Engineer: The target is a cyclic nucleotide-binding domain-containing protein from Acetobacter malorum: MFSALRLFDGVSKREKRVLLSSVKKTMFAPGVILFKKNDKPKNLWIVFDGIIHLRSPHPEKKENITVMSMITGDFLLPAAVVTRQPYLLEAYCASAATMLQIDANIIDVLCSLHSSFAAEAQ

The starting binder is a nanobody: QVQLVESGGGLVQAGGSLRLSCAASGSTFRMDIAGWYRQAPGKQRDFLAVIDTDDDTDYADSVKGRFTISRDNAKNTAYLQMNSLKVEDTAVYYCAAISFSPRFSYYWGQGTQVTVSS

Computed backbone of the complex, before any changes:
Amino acid sequence: MFSALRLFDGVSKREKRVLLSSVKKTMFAPGVILFKKNDKPKNLWIVFDGIIHLRSPHPEKKENITVMSMITGDFLLPAAVVTRQPYLLEAYCASAATMLQIDANIIDVLCSLHSSFAAEAQ
Amino acid sequence: QVQLVESGGGLVQAGGSLRLSCAASGSTFRMDIAGWYRQAPGKQRDFLAVIDTDDDTDYADSVKGRFTISRDNAKNTAYLQMNSLKVEDTAVYYCAAISFSPRFSYYWGQGTQVTVSS
């Protein structure tokens, strides 16, 4: 059972100040691609409002296969962010969406300092 | 829908005091990290104070000793007590909060004007 509370447990008060100052809130139109398959993660994305589809292109049809639908509170492929591995799926705005984003470099700092944070993200 | 609402701003003479409140609507939203910021015209938004669930606090050097952040979990409210106010404290004051449970969430308030006159 993973939760944001367990993910950020043990973060110092200085790191909590940095986290509070670093979250950005951005609105996107329907149809926007937040990241593509094989992109290197630049942000940790969290759904604030709206619907995001994690999807893979169909190799022969002119359509995409939706693997997961993500809603308010969901993290978009957080393991890829923590490990700095390429995304295995693209993120598509199935509706108008409001997203929270945290620079992946800030997540790197948190993971290098707290082994429990890295384990929870995987 | 959770909303942060600041109150307690207004006009005050230099040397005076104000207490700002930041109330969170929504019974499921808890302020795991709460903070206060301000923005004067033409300037960047400045950090003032932060408090966590253990009541550990941190302050910007410019307000240490004059401002005190606190919280009331029963009312789901954060406060900023501002003493010994100066004209340079004139700004729009904003609260912000993170909740980690049940889901990660993040909100800013609309701001409240504080005006300190000489």

Where do they meet?

Analyst: Numbering runs sequentially along each chain, without an antibody scheme. The binder's CDR3 covers a hydrophobic target patch including Phe8, Leu19, Val23 and Leu100, while CDR2 faces the target's helical Lys16 and Arg17. All structures and outcomes here are computed, not measured.

Engineer: Binder Tyr106 rests against target Val23 and Leu100. Does Tyr106 to Phe weaken binding?

Analyst: Yes, predicted binding is much weaker, with no reliable pose. The lost hydroxyl has no evident partner, so the contacts don't explain this.

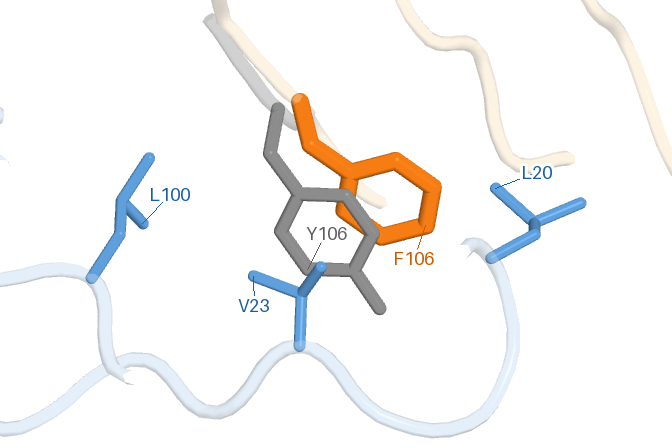
Tyr106 to Phe on the earlier pose (old side chain gray, new orange), with target Leu20, Val23 and Leu100 in blue. In every panel, a dashed line is a polar contact in that particular model; only those that persist from model to model count as bonds in the text.

Engineer: In CDR1, Ala34 grazes target Leu20. How would you categorise Ala34 to Val?

Analyst: Affinity-reducing, in the prediction. The binder's placement becomes uncertain; perhaps the branched side chain lacks room.

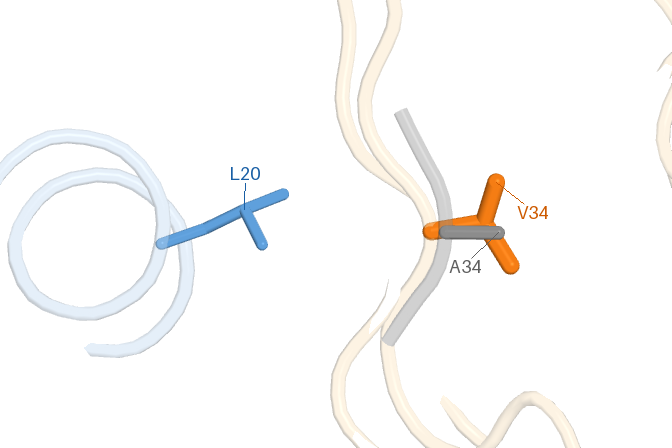
Ala34 to Val beside target Leu20.

Engineer: Binder Phe104 contacts target Ala4, Phe8, Ile46, Phe75 and Leu100, and binder Ser105 skims that leucine. Would Phe104 to Gly, Ser105 to Asp and Tyr106 to Met destabilise the complex?

Analyst: Yes, severe destabilisation is predicted. No convincing pose emerges, plausibly because two rings leave the hydrophobic patch.

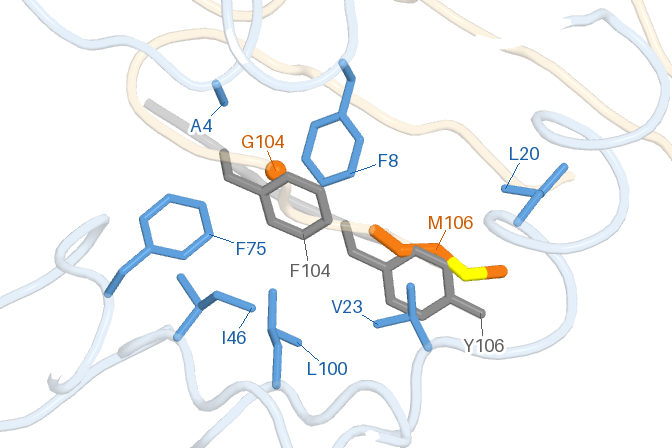
Phe104 to Gly and Tyr106 to Met, overlaid near target Phe8, Val23 and Leu100.

Engineer: Binder Asp52 and Asp58 form salt bridges with target Lys16 and Arg17, respectively. Do Asp52 to His, Asp58 to Thr and Tyr106 to Leu reinforce the interaction?

Analyst: No, it is predicted to be badly undermined, without a settled pose. Losing both charges may contribute, though this candidate isolates nothing.

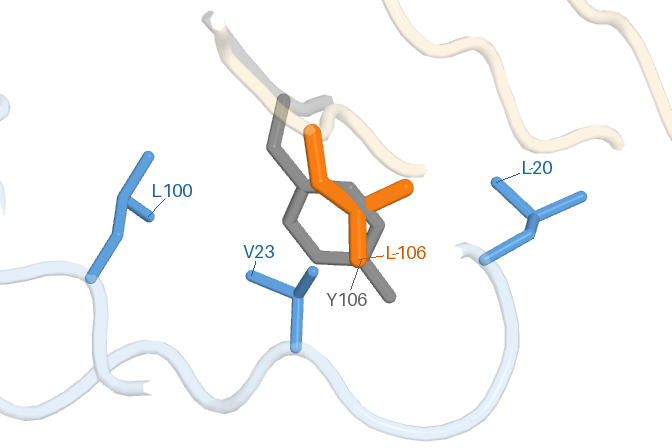
Tyr106 to Leu, overlaid near target Leu20, Val23 and Leu100.

Engineer: CDR3's Arg103 touches target Gly73, hydrogen-bonds to the Thr72 backbone and forms a salt bridge with Asp74. How does Arg103 to Tyr look?

Analyst: Promising: predicted binding improves greatly, and this becomes the parent sequence. Tyr103 gives up those polar bonds and lies against target Thr72 and Gly73, while binder Tyr106 gains a backbone hydrogen bond to target Lys25. A flat ring may suit the surface around glycine better than a flexible arginine does.

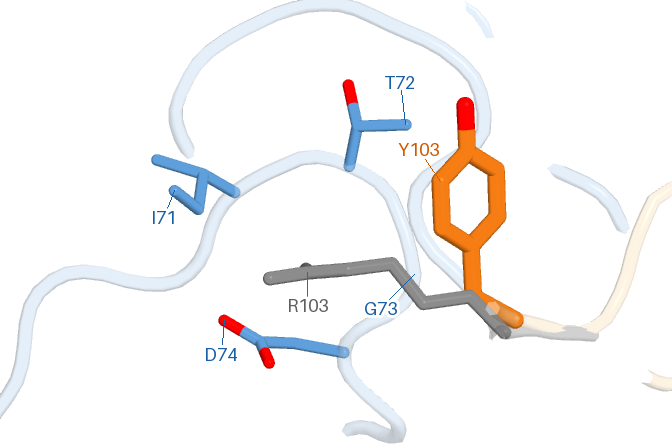
Arg103 to Tyr beside target Thr72, Gly73 and Asp74.

Engineer: CDR2's Asp54 and Asp55 make no lasting contact, and binder Tyr106 now also touches target Leu20. Is Asp54 to Asn with Asp55 to Ser and Tyr106 to Phe a downgrade?

Analyst: No, a predicted upgrade, and all three enter the parent sequence. Asn54 and Ser55 remain unengaged, while Phe106 keeps the tyrosine's contacts. Phe106 fared badly earlier, so Tyr103 may make it tolerable, but no single replacement can take the credit.

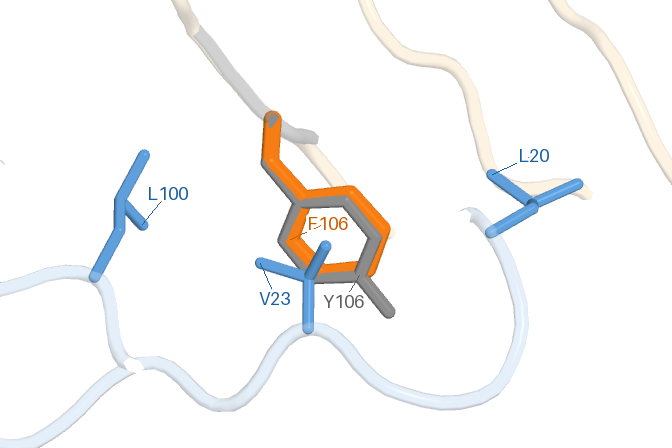
Tyr106 to Phe beside target Leu20, Val23 and Leu100.

Engineer: Binder Phe100 covers target Ala4, Leu5, Phe8 and Leu19, and binder Tyr107 meets target Phe48. Do Phe100 to Val, Phe106 to Leu and Tyr107 to Arg make a weaker binder?

Analyst: Yes, far weaker as modelled, with no dependable pose. Removing three rings probably sacrifices too much hydrophobic packing.

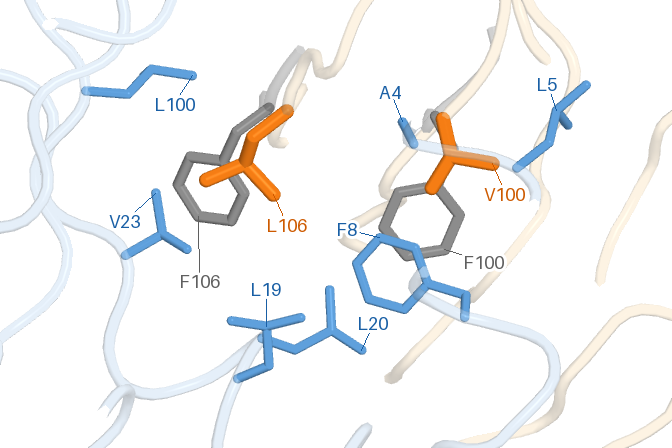
Phe106 to Leu and Phe100 to Val near target Phe8, Leu19 and Val23.

Engineer: Binder Asp58 still pairs with target Arg17. Categorise Asp58 to Gly.

Analyst: Strongly affinity-reducing, by prediction. The salt bridge disappears, as does binder Tyr59's backbone hydrogen bond to that arginine. The aspartate may hold the arginine in place for both.

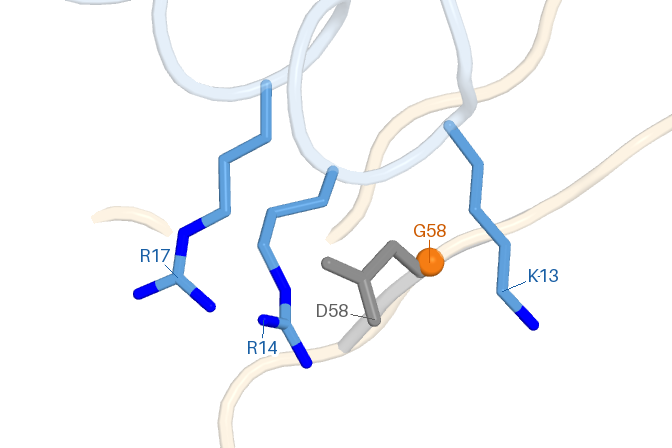
Asp58 to Gly near target Lys13, Arg14 and Arg17.

Engineer: Binder Ile33 touches target Lys16 and Leu20; binder Ile98 touches target Leu19 and Leu20. Would Ile33 to Asn, Ile98 to Phe and Phe104 to Ile destabilise the complex?

Analyst: Yes, the computed complex is far less stable and its arrangement unclear. Added polarity and altered shapes may spoil the hydrophobic fit.

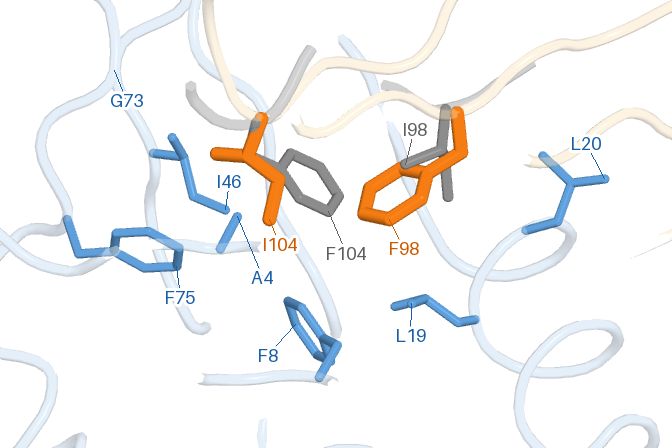
Phe104 to Ile and Ile98 to Phe, overlaid near target Phe8, Leu19 and Leu20.

Engineer: Binder Ala96 only brushes target Leu20. Is the interaction reinforced by Ala96 to Glu, Ile98 to Leu and Phe106 to Tyr?

Analyst: No, it is expected to be greatly undermined. Glu96 presses against target Leu20 and Leu98 adds target Val23, but Tyr106 loses target Leu20 and Lys25. Framework Tyr37 also loses its packing with target Leu20 and its hydrogen bonds to Ser21. A charge beside leucine is one possible cause.

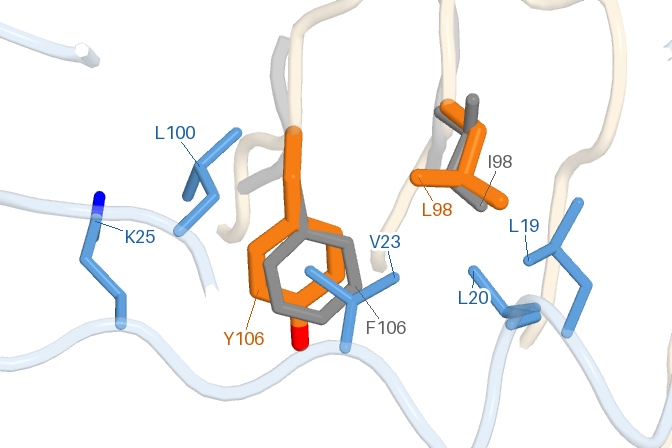
Phe106 to Tyr and Ile98 to Leu near target Leu20, Val23 and Lys25.

Engineer: CDR2's Val50 leans on target Arg17. How does Val50 to Glu look?

Analyst: Poor; modelled binding deteriorates sharply. Glu50 merely skims the nearby basic residues and forms no salt bridge. Despite contacts gained elsewhere, binder Tyr37 loses target Ser21. Compact packing seems more useful here than charge.

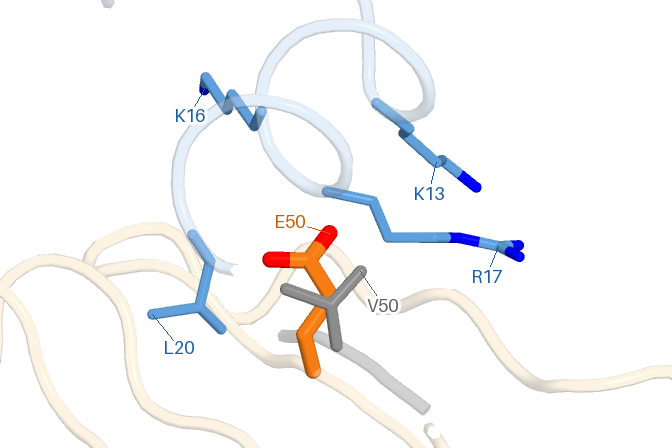
Val50 to Glu near target Lys13, Lys16, Arg17 and Leu20.

Engineer: Asp58 to Phe, Phe104 to Leu and Tyr107 to Phe alter the partners of target Arg17, the hydrophobic patch and Phe48. Is this candidate a downgrade?

Analyst: Yes, a large predicted downgrade. The binder docks differently: Phe58 meets target Leu113, Leu104 shifts toward target Ser22 and Ile106, and Phe107 disengages. The original pose probably depends on some of the replaced side chains.

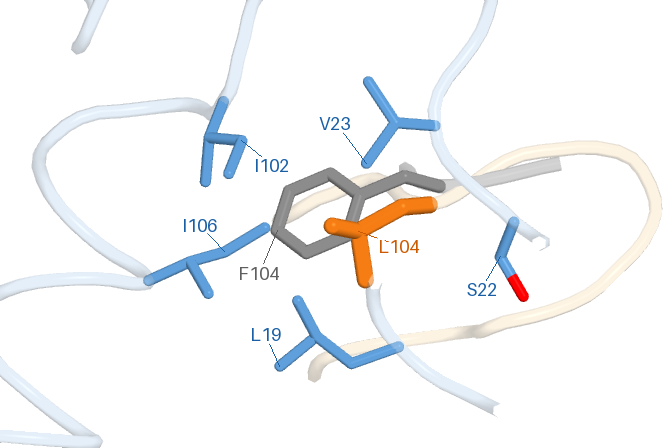
Phe104 to Leu near target Ser22, Ile102 and Ile106, with the old binder laid onto the new pose.

Engineer: Would Asp58 to Tyr alone, opposite target Arg17, destabilise the complex?

Analyst: Yes, severely in the prediction, leaving no trustworthy pose. As with glycine, the missing negative charge is the likely problem.

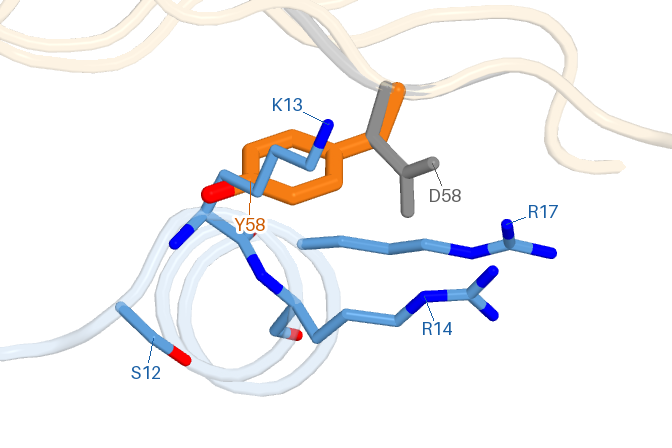
Asp58 to Tyr, overlaid near target Lys13, Arg14 and Arg17.

Engineer: Ile33 to Trp, Ile98 to Tyr and Phe104 to Tyr enlarge side chains touching target Leu20 or Phe8. Do they reinforce the interaction?

Analyst: No, the computed interaction is heavily undermined, and no clear placement remains. Crowding is plausible, though the replacements cannot be judged separately.

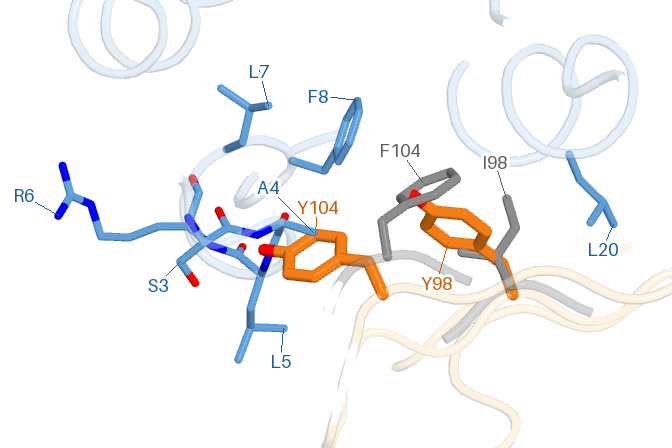
Phe104 to Tyr and Ile98 to Tyr, overlaid near target Ala4, Phe8 and Leu20.

Engineer: Binder Tyr59 has that backbone hydrogen bond to target Arg17. How does Tyr59 to Gln look?

Analyst: Unremarkable, with predicted binding about unchanged, so the parent sequence stays. Gln59 only grazes the arginine, suggesting that neither the ring nor this bond is essential.

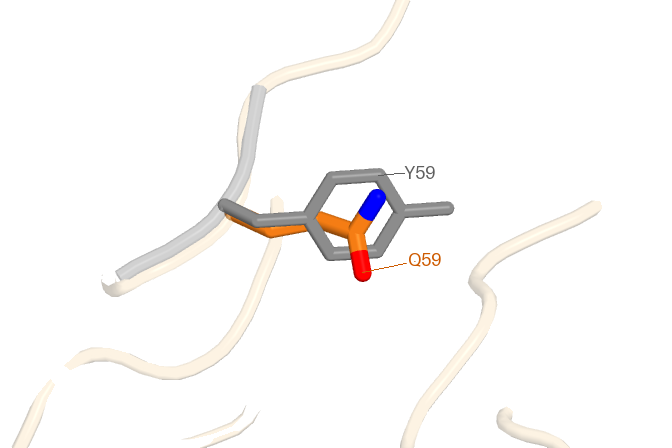
Tyr59 to Gln, with no target residue close enough to draw.

Engineer: Binder Asp52 holds the salt bridge to target Lys16. Is Asp52 to Gln a downgrade?

Analyst: Yes, a steep one as modelled. Gln52 still touches the lysine and hydrogen-bonds to it, but a neutral amide apparently cannot replace the charge pair.

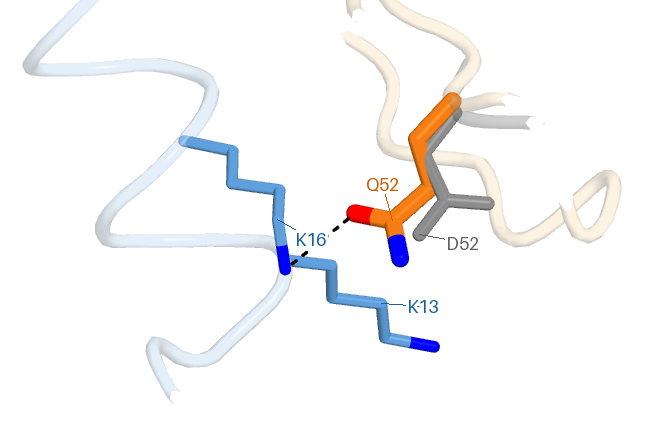
Asp52 to Gln beside target Lys13 and Lys16.

Engineer: Binder Phe100 spans target Ala4, Leu5, Phe8 and Leu19. Does Phe100 to Gly weaken binding?

Analyst: Yes, expected binding is far weaker. Gly100 scarcely reaches the first three and loses Leu19, presumably leaving that hydrophobic surface uncovered.

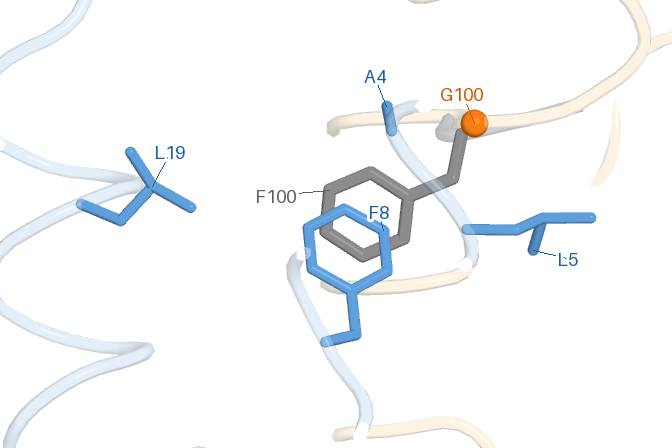
Phe100 to Gly near target Ala4, Leu5, Phe8 and Leu19.

Engineer: Binder Tyr103 lies on target Thr72 and Gly73. Categorise Tyr103 to Phe.

Analyst: Roughly affinity-neutral in the prediction, and the parent sequence keeps tyrosine. Phe103 makes the same contacts, so the ring seems to matter more than the hydroxyl.

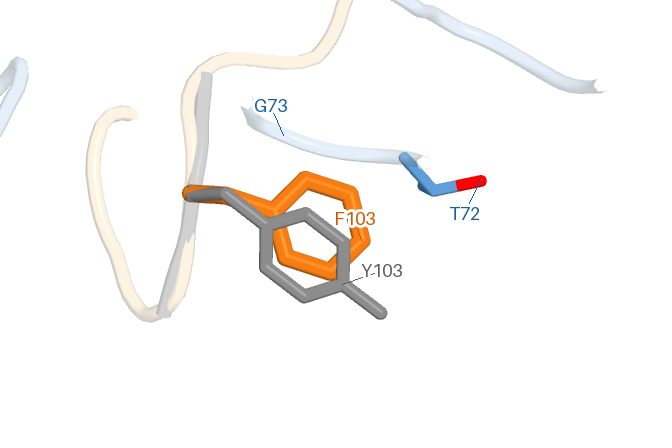
Tyr103 to Phe beside target Thr72 and Gly73.

Engineer: Would Phe100 to Asp, replacing the ring against target Phe8 and its neighbours, destabilise the complex?

Analyst: Yes, strong destabilisation is predicted. Asp100 keeps target Ala4 and Leu5 and hydrogen-bonds to the latter's backbone, but loses Phe8 and Leu19. Binder Phe104 also loses target Val23. The new bond probably cannot repay the lost packing.

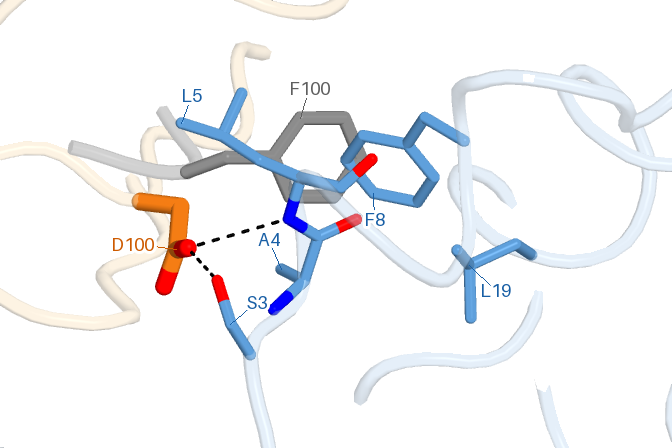
Phe100 to Asp near target Ala4, Leu5, Phe8 and Leu19.

Engineer: Which design is best overall?

Analyst: The one carrying Arg103 to Tyr, Asp54 to Asn, Asp55 to Ser and Tyr106 to Phe. It has a confidently modelled interface and far better predicted binding than the start: QVQLVESGGGLVQAGGSLRLSCAASGSTFRMDIAGWYRQAPGKQRDFLAVIDTNSDTDYADSVKGRFTISRDNAKNTAYLQMNSLKVEDTAVYYCAAISFSPYFSFYWGQGTQVTVSS

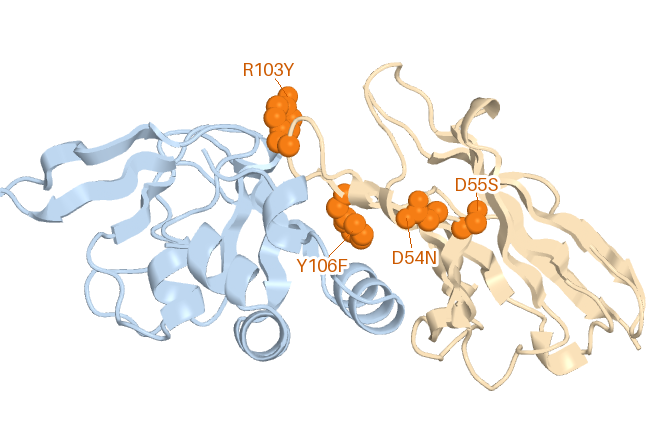
The final complex, with the target pale blue, the binder pale orange and the changed side chains as orange spheres.

Engineer: What does this target want from a binder?

Analyst: The predictions favor an aromatic CDR3. Phe100 and Phe104 cover the hydrophobic patch, although only position 100 is varied alone. Tyr or Phe at 103 suits target Thr72 and Gly73. A ring at 106 meets target Val23 and Leu100, with Phe faring well only alongside the other retained replacements.

In CDR2, they favor Asp52 and Asp58 opposite target Lys16 and Arg17, plus a compact, nonpolar Val50. Binder Ile33, Tyr37 and Ile98 surround target Leu20, while position 59 tolerates glutamine.

They argue against neutralising either salt bridge, stripping rings from CDR3, putting acids at 50 or 100, and enlarging several hydrophobic contact residues at once.